# Side-chain replacements in an antibody Fv directed at a thioredoxin domain

The target is a thioredoxin domain-containing protein from Bacillaceae, and the binder is an antibody Fv.

Target sequence: MKLIKFEQSDCTPCKMLKEFMEGLGVEADKVVNLTTATEMEDFMLASKHGIEKTPVLLIEDDNGKEIARYKGVGQTGVKAILVQRGLI

Starting Fv: VH: QVQLVQSGAEVKKPGASVKVSCKASGYTFTNQENNWVRQAPRQGLEWMGMIFPSDIGKRYAQKFKDRVTMTRDTSTSTVYMELSSLRSEDTAVYYCARNLLLDDTTFIIAYWGQGTLVTVSS VL: DIVMTQTPLSLSVTPGQPASISCRSSESVVRSDGKNDLYWYLHKPGQPPQLLIYLASNRLSGVPDRFSGSGSGTDFTLKISRVEAEDVGVYYCMQMLRAPPTFGGGTKVEIK

The site centres on a target helix bearing hydrophobic Met40, Phe43 and Met44 alongside polar Glu41, Ser47 and Lys48. Loops flank it, from Leu34 to Glu39 and from Ile51 to Thr54, and further loops supply Gln8 and Asn63. Binder residues are marked VH or VL throughout, and unmarked residues belong to the target. Numbering is sequential along each chain.

Every structure and binding outcome here comes from computation, with none measured by experiment. Each variant is built from, and compared with, the best design so far, called the incumbent.

## Variant 1

VH p.Met50Arg, VH p.Asp104Gln and VL p.Pro101Trp together are predicted to be strongly deleterious. In the starting design, VH Met50 lies against Met40 and Phe43, VL Pro101 against Met40, and VH Asp104 against Lys48. The variant cannot be placed reliably on the target, so its contacts are unknown. A charge and a bulky indole plausibly disrupt the hydrophobic space around Met40.

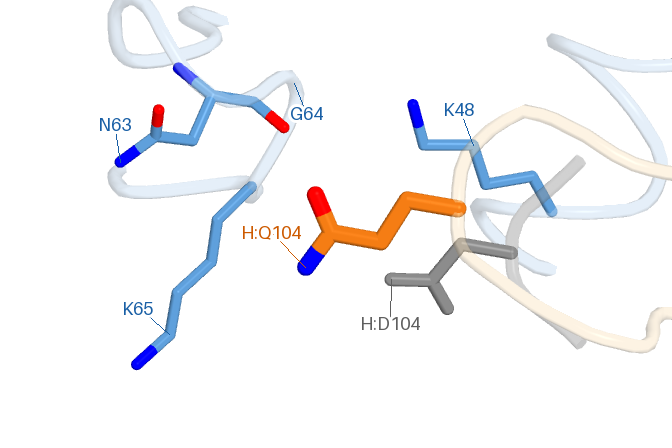
VH p.Asp104Gln is shown with the old side chain in gray, the new one in orange, and target Lys48, Asn63 and Lys65 in blue. The close-ups each come from a single predicted structure, whose polar contacts are dashed; the description keeps to bonds found in a majority of the models.

## Variant 2

Pairing VH p.Ile56Leu with VH p.Phe107Tyr is predicted to be neutral, and the starting design stays. VH Leu56 keeps the backbone hydrogen bond to Gln8 and the contacts with Leu34, Ile51 and Glu52, and also reaches Lys53. VH Tyr107 still meets Met44 but no longer Ser47. Both replacements conserve the side chain's general character, which may explain their tolerance.

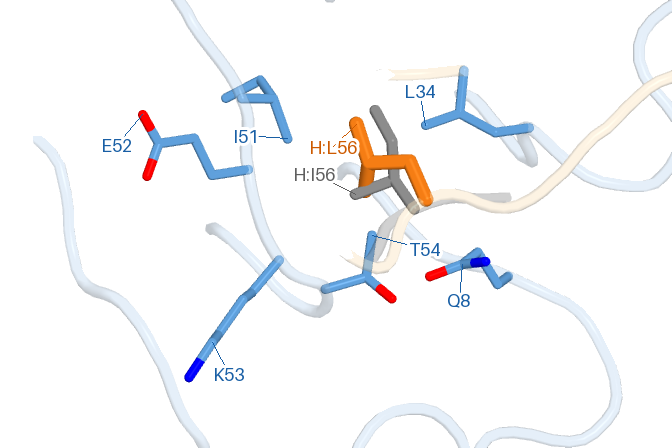
VH p.Ile56Leu is shown among target Gln8, Leu34, Ile51, Glu52 and Lys53.

## Variant 3

With VH p.Ser54Asp, VH p.Arg59Tyr and VH p.Phe107Leu, the Fv is far less likely to bind, by the model. Beforehand, VH Ser54 and VH Arg59 hydrogen-bond to the backbones of Glu52 and Ala37, respectively, while VH Phe107 covers Met44 and Ser47. No dependable complex emerges afterwards. An acid beside Glu52 and the loss of a ring over Met44 are both possible causes.

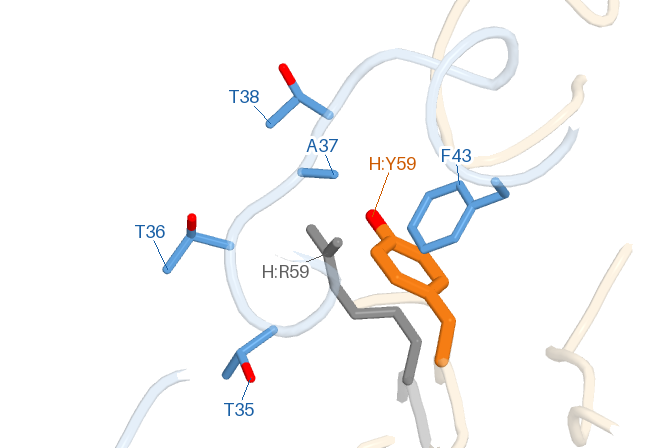
VH p.Arg59Tyr appears beside target Thr35 to Thr38 and Phe43.

## Variant 4

VH p.Arg59Ser and VL p.Met96Tyr are predicted to be harmless together, but bring no gain and are not kept. VH Ser59 retains contact with Phe43 while losing the arginine's hydrogen bond to the Ala37 backbone. VL Tyr96 takes over the methionine's contact with Met40. The bond to Ala37 therefore seems dispensable, unless the tyrosine compensates.

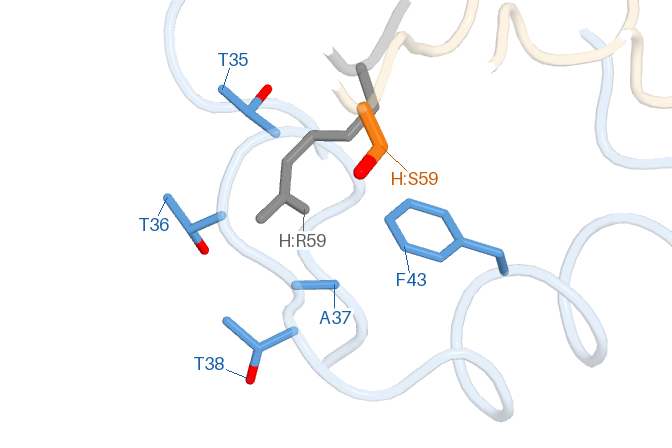
VH p.Arg59Ser is drawn with target Thr35 to Thr38 and Phe43.

## Variant 5

VH p.Asp55Thr with VL p.Leu97Phe leaves predicted binding about the same, so the incumbent stands. VH Asp55 only grazes Glu52 and Lys53, whereas the threonine rests against Glu52 and hydrogen-bonds to its backbone. VL Phe97 preserves the main-chain bond with Met40 and adds contact with Glu39.

Elsewhere, VH Arg59 switches its bond from the backbone of Ala37 to that of Leu34, VH Met50 loses Phe43, and VH Phe107 loses Ser47. The gains and losses may cancel.

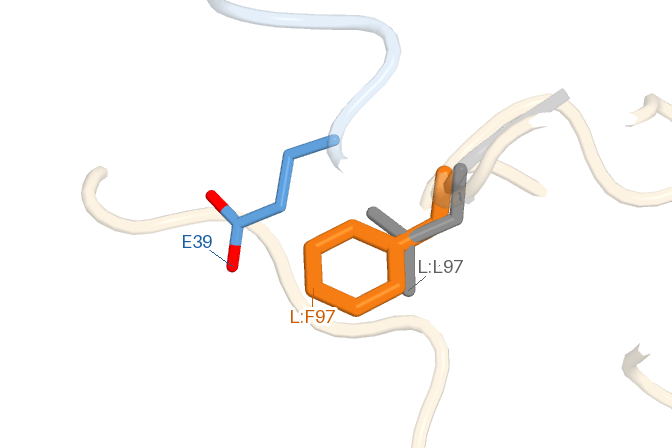
VL p.Leu97Phe is shown next to target Glu39.

## Variant 6

The Fv carrying VH p.Phe52Tyr and VH p.Ser54Asp is expected to be a weaker binder. The ring at VH 52 exchanges Phe43 for Ser47, which VH Phe107 no longer contacts. VH Asp54 remains against Glu52, but the serine's hydrogen bond to the target backbone gives way to two negative charges at close range. Repulsion and poorer coverage of Phe43 could each contribute.

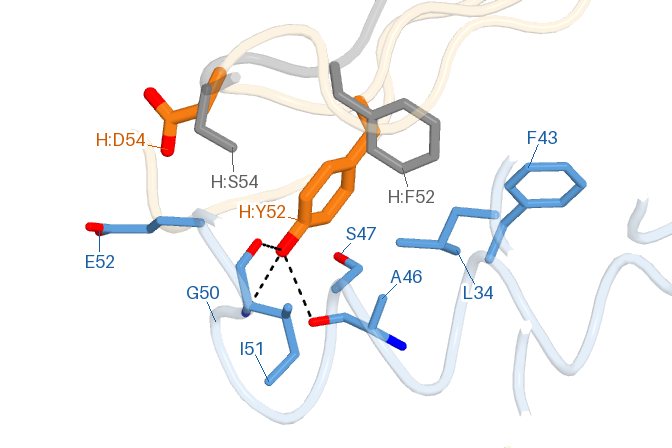
VH p.Phe52Tyr and VH p.Ser54Asp are shown with target Phe43, Ser47, Ile51 and Glu52.

## Variant 7

Combining VH p.Asn31Asp and VH p.Phe107Asn is predicted to be very harmful. VH Asn31 has only marginal contact with Ser47 and Glu52, while VH Phe107 lies over Met44 and Ser47. The variant's placement is too uncertain to interpret. A small amide probably covers Met44 poorly, and the added acid may be unwelcome near Glu52.

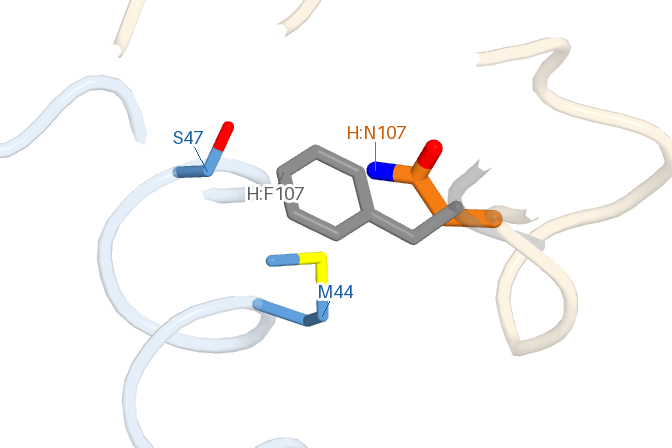
VH p.Phe107Asn appears with target Met44 and Ser47.

## Variant 8

Combining VH p.Glu33Ile and VH p.Phe107Tyr is predicted to be beneficial, and this variant becomes the incumbent. In CDR-H1, VH Glu33 scarcely reaches Phe43 and Ser47, but the isoleucine fits against both and against Met44. VH Tyr107 gives up Ser47, stays on Met44 and hydrogen-bonds to that residue's backbone.

Exchanging a carboxylate for a hydrocarbon should suit this hydrophobic helix face. Since the tyrosine also occurs in neutral variant 2, the isoleucine is a plausible contributor, although neither replacement is tested alone.

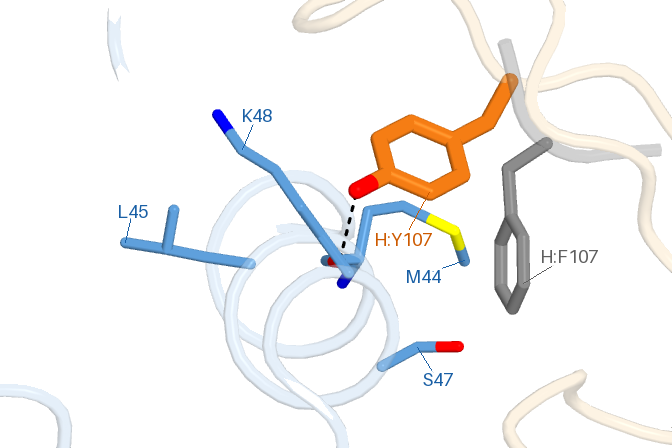
VH p.Phe107Tyr is drawn beside target Met44, Leu45, Ser47 and Lys48.

## Variant 9

VH p.Ile33Leu and VH p.Arg59Leu are jointly predicted to be neutral and are not carried forward. VH Leu33 holds Phe43 and Met44 but loses Ser47. VH Leu59 still contacts Phe43, without the hydrogen bond that the incumbent's arginine makes to the Leu34 backbone. As in variant 4, the arginine's bond to this loop appears to matter little.

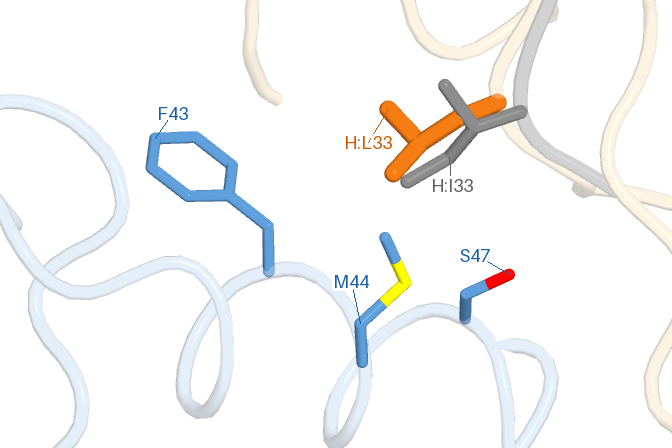
VH p.Ile33Leu is shown with target Phe43, Met44 and Ser47.

## Variant 10

VH p.Ile56Arg plus VL p.Ala99Gln is expected to give a much weaker binder. VH Ile56 nestles among Leu34, Ile51 and Glu52, with its backbone bonded to Gln8. The arginine trades all of this for a hydrogen bond to the Ser9 backbone. Nearby, VH Ser54 loses its bond to Glu52, VH Asp55 gains a main-chain bond there, and VH Phe52 picks up Leu34.

VL Gln99 keeps the main-chain bond with Thr38 and adds contact with Met40. The contacts thus suggest, without proving, that the damage lies in the lost hydrophobic fit of CDR-H2.

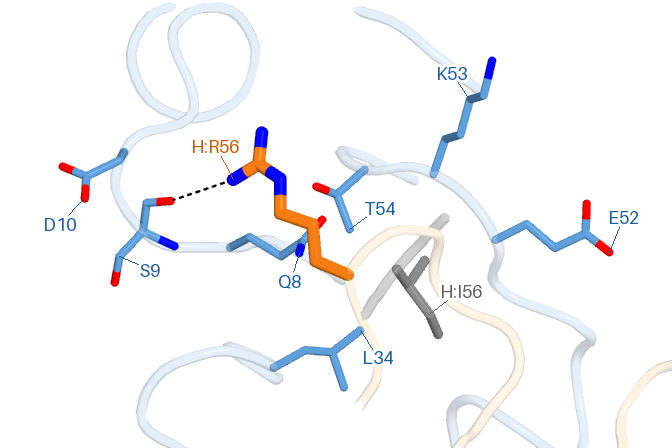
VH p.Ile56Arg appears among target Gln8, Ser9, Leu34 and Glu52.

## Variant 11

By the model, VH p.Met50Gly, VL p.Ser32Arg and VL p.Ala99Gly make the Fv far less likely to bind. In the earlier structures, VH Met50 contacts the hydrophobic helix face, VL Ser32 hydrogen-bonds to Glu41, and VL Ala99 pairs its backbone with that of Thr38. No trustworthy arrangement is obtained for the variant. The glycines may leave gaps and loosen the loops, and arginine may be too large for the serine's place despite its complementary charge.

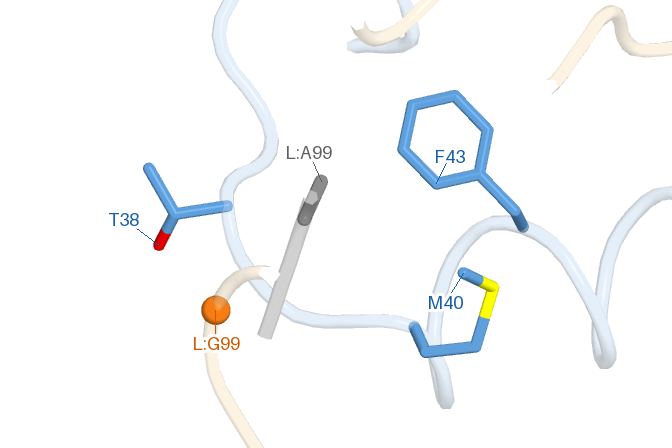
VL p.Ala99Gly is shown with target Thr38, Met40 and Phe43.

## Variant 12

With VH p.Phe52Leu, VH p.Ile56Leu and VH p.Asp104Thr, the Fv is expected to be a stronger binder and takes over as incumbent. VH Leu52 maintains contact with Phe43, and VH Leu56 adds Lys53 to the isoleucine's contacts. VH Thr104 keeps a backbone hydrogen bond to Lys48 and exchanges the aspartate's salt bridge with Lys65 for a bond to the Asn63 backbone.

In addition, the VH Asp55 backbone bonds to Gln8 and VH Leu101 meets Lys48, while VH Ser54 loses its bond to Glu52. Both loops may sit better overall, but no single replacement can be credited.

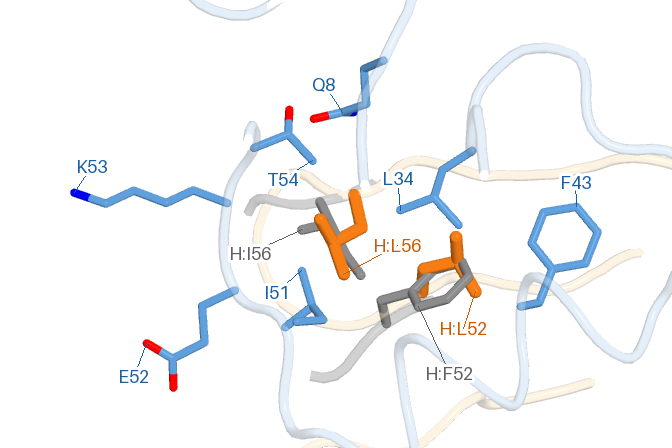
VH p.Ile56Leu and VH p.Phe52Leu are drawn with target Gln8, Leu34, Phe43 and Ile51 to Thr54.

## Variant 13

Two reversions, VH p.Leu52Phe and VH p.Tyr107Phe, together with VL p.Asn36Ser, are predicted to be deleterious. Before and after, VH 52 contacts Phe43, VH 107 contacts Met44 and Lys48, and VL 36 has no persistent partner on the target. VH Arg59 even gains a bond to the Leu34 backbone. The contacts do not explain this loss.

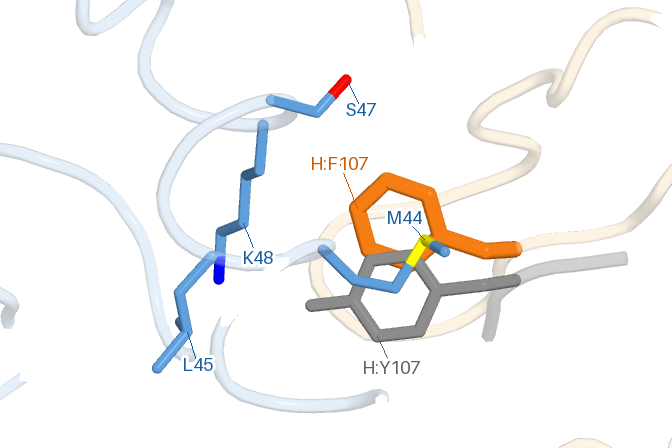
VH p.Tyr107Phe appears beside target Met44, Leu45, Ser47 and Lys48.

## Variant 14

VH p.Gln32His, VH p.Asp55Asn and VL p.Arg98Asn are predicted to be severely harmful as a set. In the incumbent, VH Gln32 brushes Ser47, VH Asp55 bonds through its backbone to Gln8, and VL Arg98 skims Thr38 to Met40. The variant has no reliable binding geometry, and these modest contacts do not account for so large an effect. One possibility is the loss of positive charge near Glu39, the salt-bridge partner of VL Arg98 in the starting design.

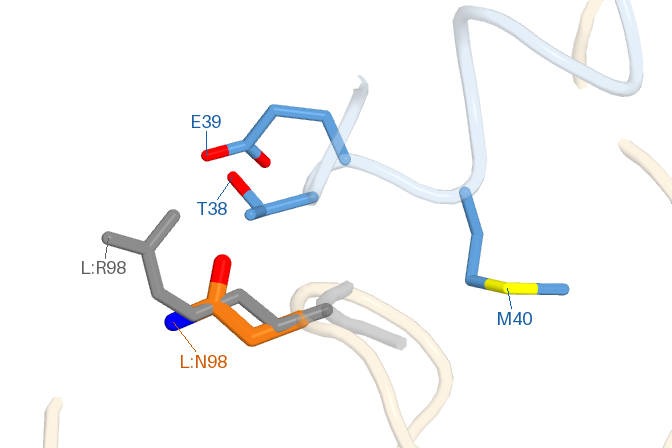
VL p.Arg98Asn, laid onto the earlier design's pose, is shown with target Thr38, Glu39 and Met40.

## Variant 15

VH p.Asn99Phe and VL p.Ala99Leu are predicted to be helpful as a pair, and both enter the incumbent. VH Asn99 contacts only Met44, whereas the phenylalanine spans Met40 and Met44. VL Leu99 preserves the main-chain bond with Thr38 and extends to Met40 and Phe43. Larger nonpolar side chains from both CDR3 loops probably bury the helix face more completely.

Hydrogen bonds return from VH Ser54 to the Glu52 backbone and from VL Ser32 to Glu41. Meanwhile, VH Ile33 loses Met44 and Ser47, and the VH Asn31 backbone loses a bond to Ser47.

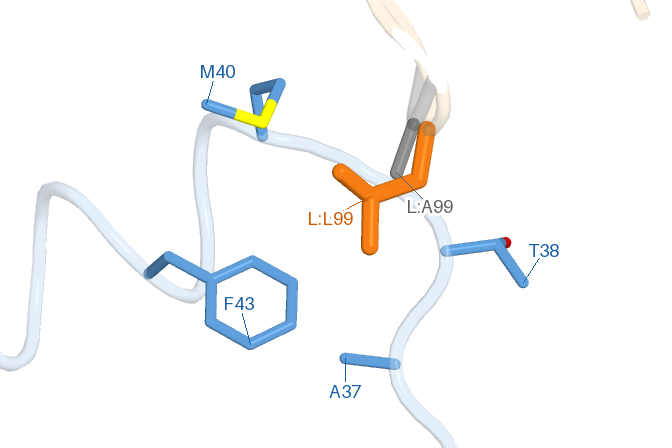
VL p.Ala99Leu is drawn with target Ala37, Thr38, Met40 and Phe43.

## Variant 16

After VH p.Gly57Val and VH p.Phe99Thr, the Fv is less likely to bind, by the model, and neither is kept. VH Gly57 hardly meets Gln8, while the valine reaches Leu34 and Phe43. VH Thr99 retains Met44 but loses Met40.

VH Asn31 and VH Ile33 recover the contacts lost in variant 15. However, VH Ser54 and VH Asp55 lose their respective bonds to Glu52 and Gln8, and VH Leu56 leaves Leu34. The valine may distort CDR-H2 where glycine allows a particular backbone shape, and the threonine may leave Met40 less covered.

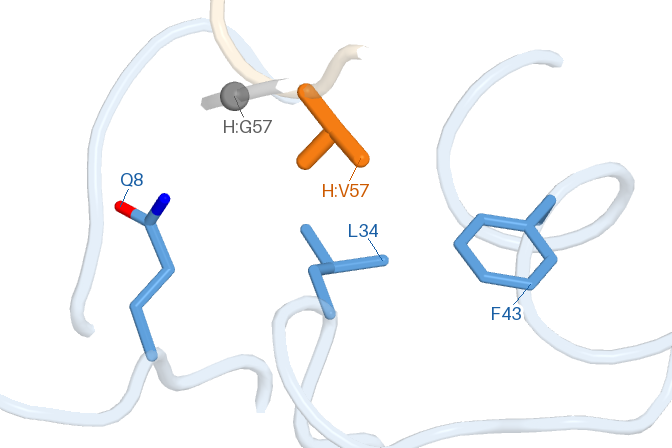
VH p.Gly57Val is shown with target Gln8, Leu34 and Phe43.

## The final design

Variant 15 is the overall best and is far more likely to bind than the starting Fv, by the model, with a confidently predicted interface. It carries VH p.Glu33Ile, VH p.Phe52Leu, VH p.Ile56Leu, VH p.Asn99Phe, VH p.Asp104Thr, VH p.Phe107Tyr and VL p.Ala99Leu.

Final Fv: VH: QVQLVQSGAEVKKPGASVKVSCKASGYTFTNQINNWVRQAPRQGLEWMGMILPSDLGKRYAQKFKDRVTMTRDTSTSTVYMELSSLRSEDTAVYYCARFLLLDTTTYIIAYWGQGTLVTVSS VL: DIVMTQTPLSLSVTPGQPASISCRSSESVVRSDGKNDLYWYLHKPGQPPQLLIYLASNRLSGVPDRFSGSGSGTDFTLKISRVEAEDVGVYYCMQMLRLPPTFGGGTKVEIK

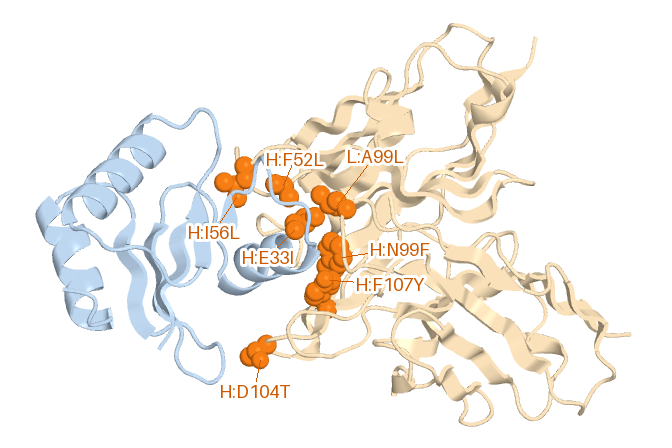
The final complex is shown with the target in pale blue, the binder in pale orange, and side chains that differ from the start as orange spheres.

## What the target wants from a binder

The predictions favor nonpolar coverage of Met40, Phe43 and Met44. Phe43 is met by aliphatic side chains at VH 33, VH 52 and VL 99, along with VH Met50. Aromatic rings at VH 99 and VH 107 cover Met44, while VH Phe99, VL Met96, VL Leu99 and VL Pro101 surround Met40. Beside the helix, Leu34 and Ile51 suit leucine or isoleucine at VH 56.

Around this core, the favored design relies largely on hydrogen bonds from its own backbone: VL 97 to Met40, VL 99 to Thr38, VH 55 and VH 56 to Gln8, and VH 104 to Lys48. It also keeps serines at VH 54 and VL 32, facing Glu52 and Glu41, and arginine at VL 98 near Glu39. VH 59 is more permissive, with serine and leucine both occurring in variants predicted to be neutral.

The predictions disfavor variants with arginine at VH 50 or VH 56, added acid near Glu52, glycine at VH 50 and VL 99, or extra bulk at VL 101 or VH 57. The same holds for removing the ring at VH 99 or VH 107. Because every variant combines replacements, each of these preferences remains an inference.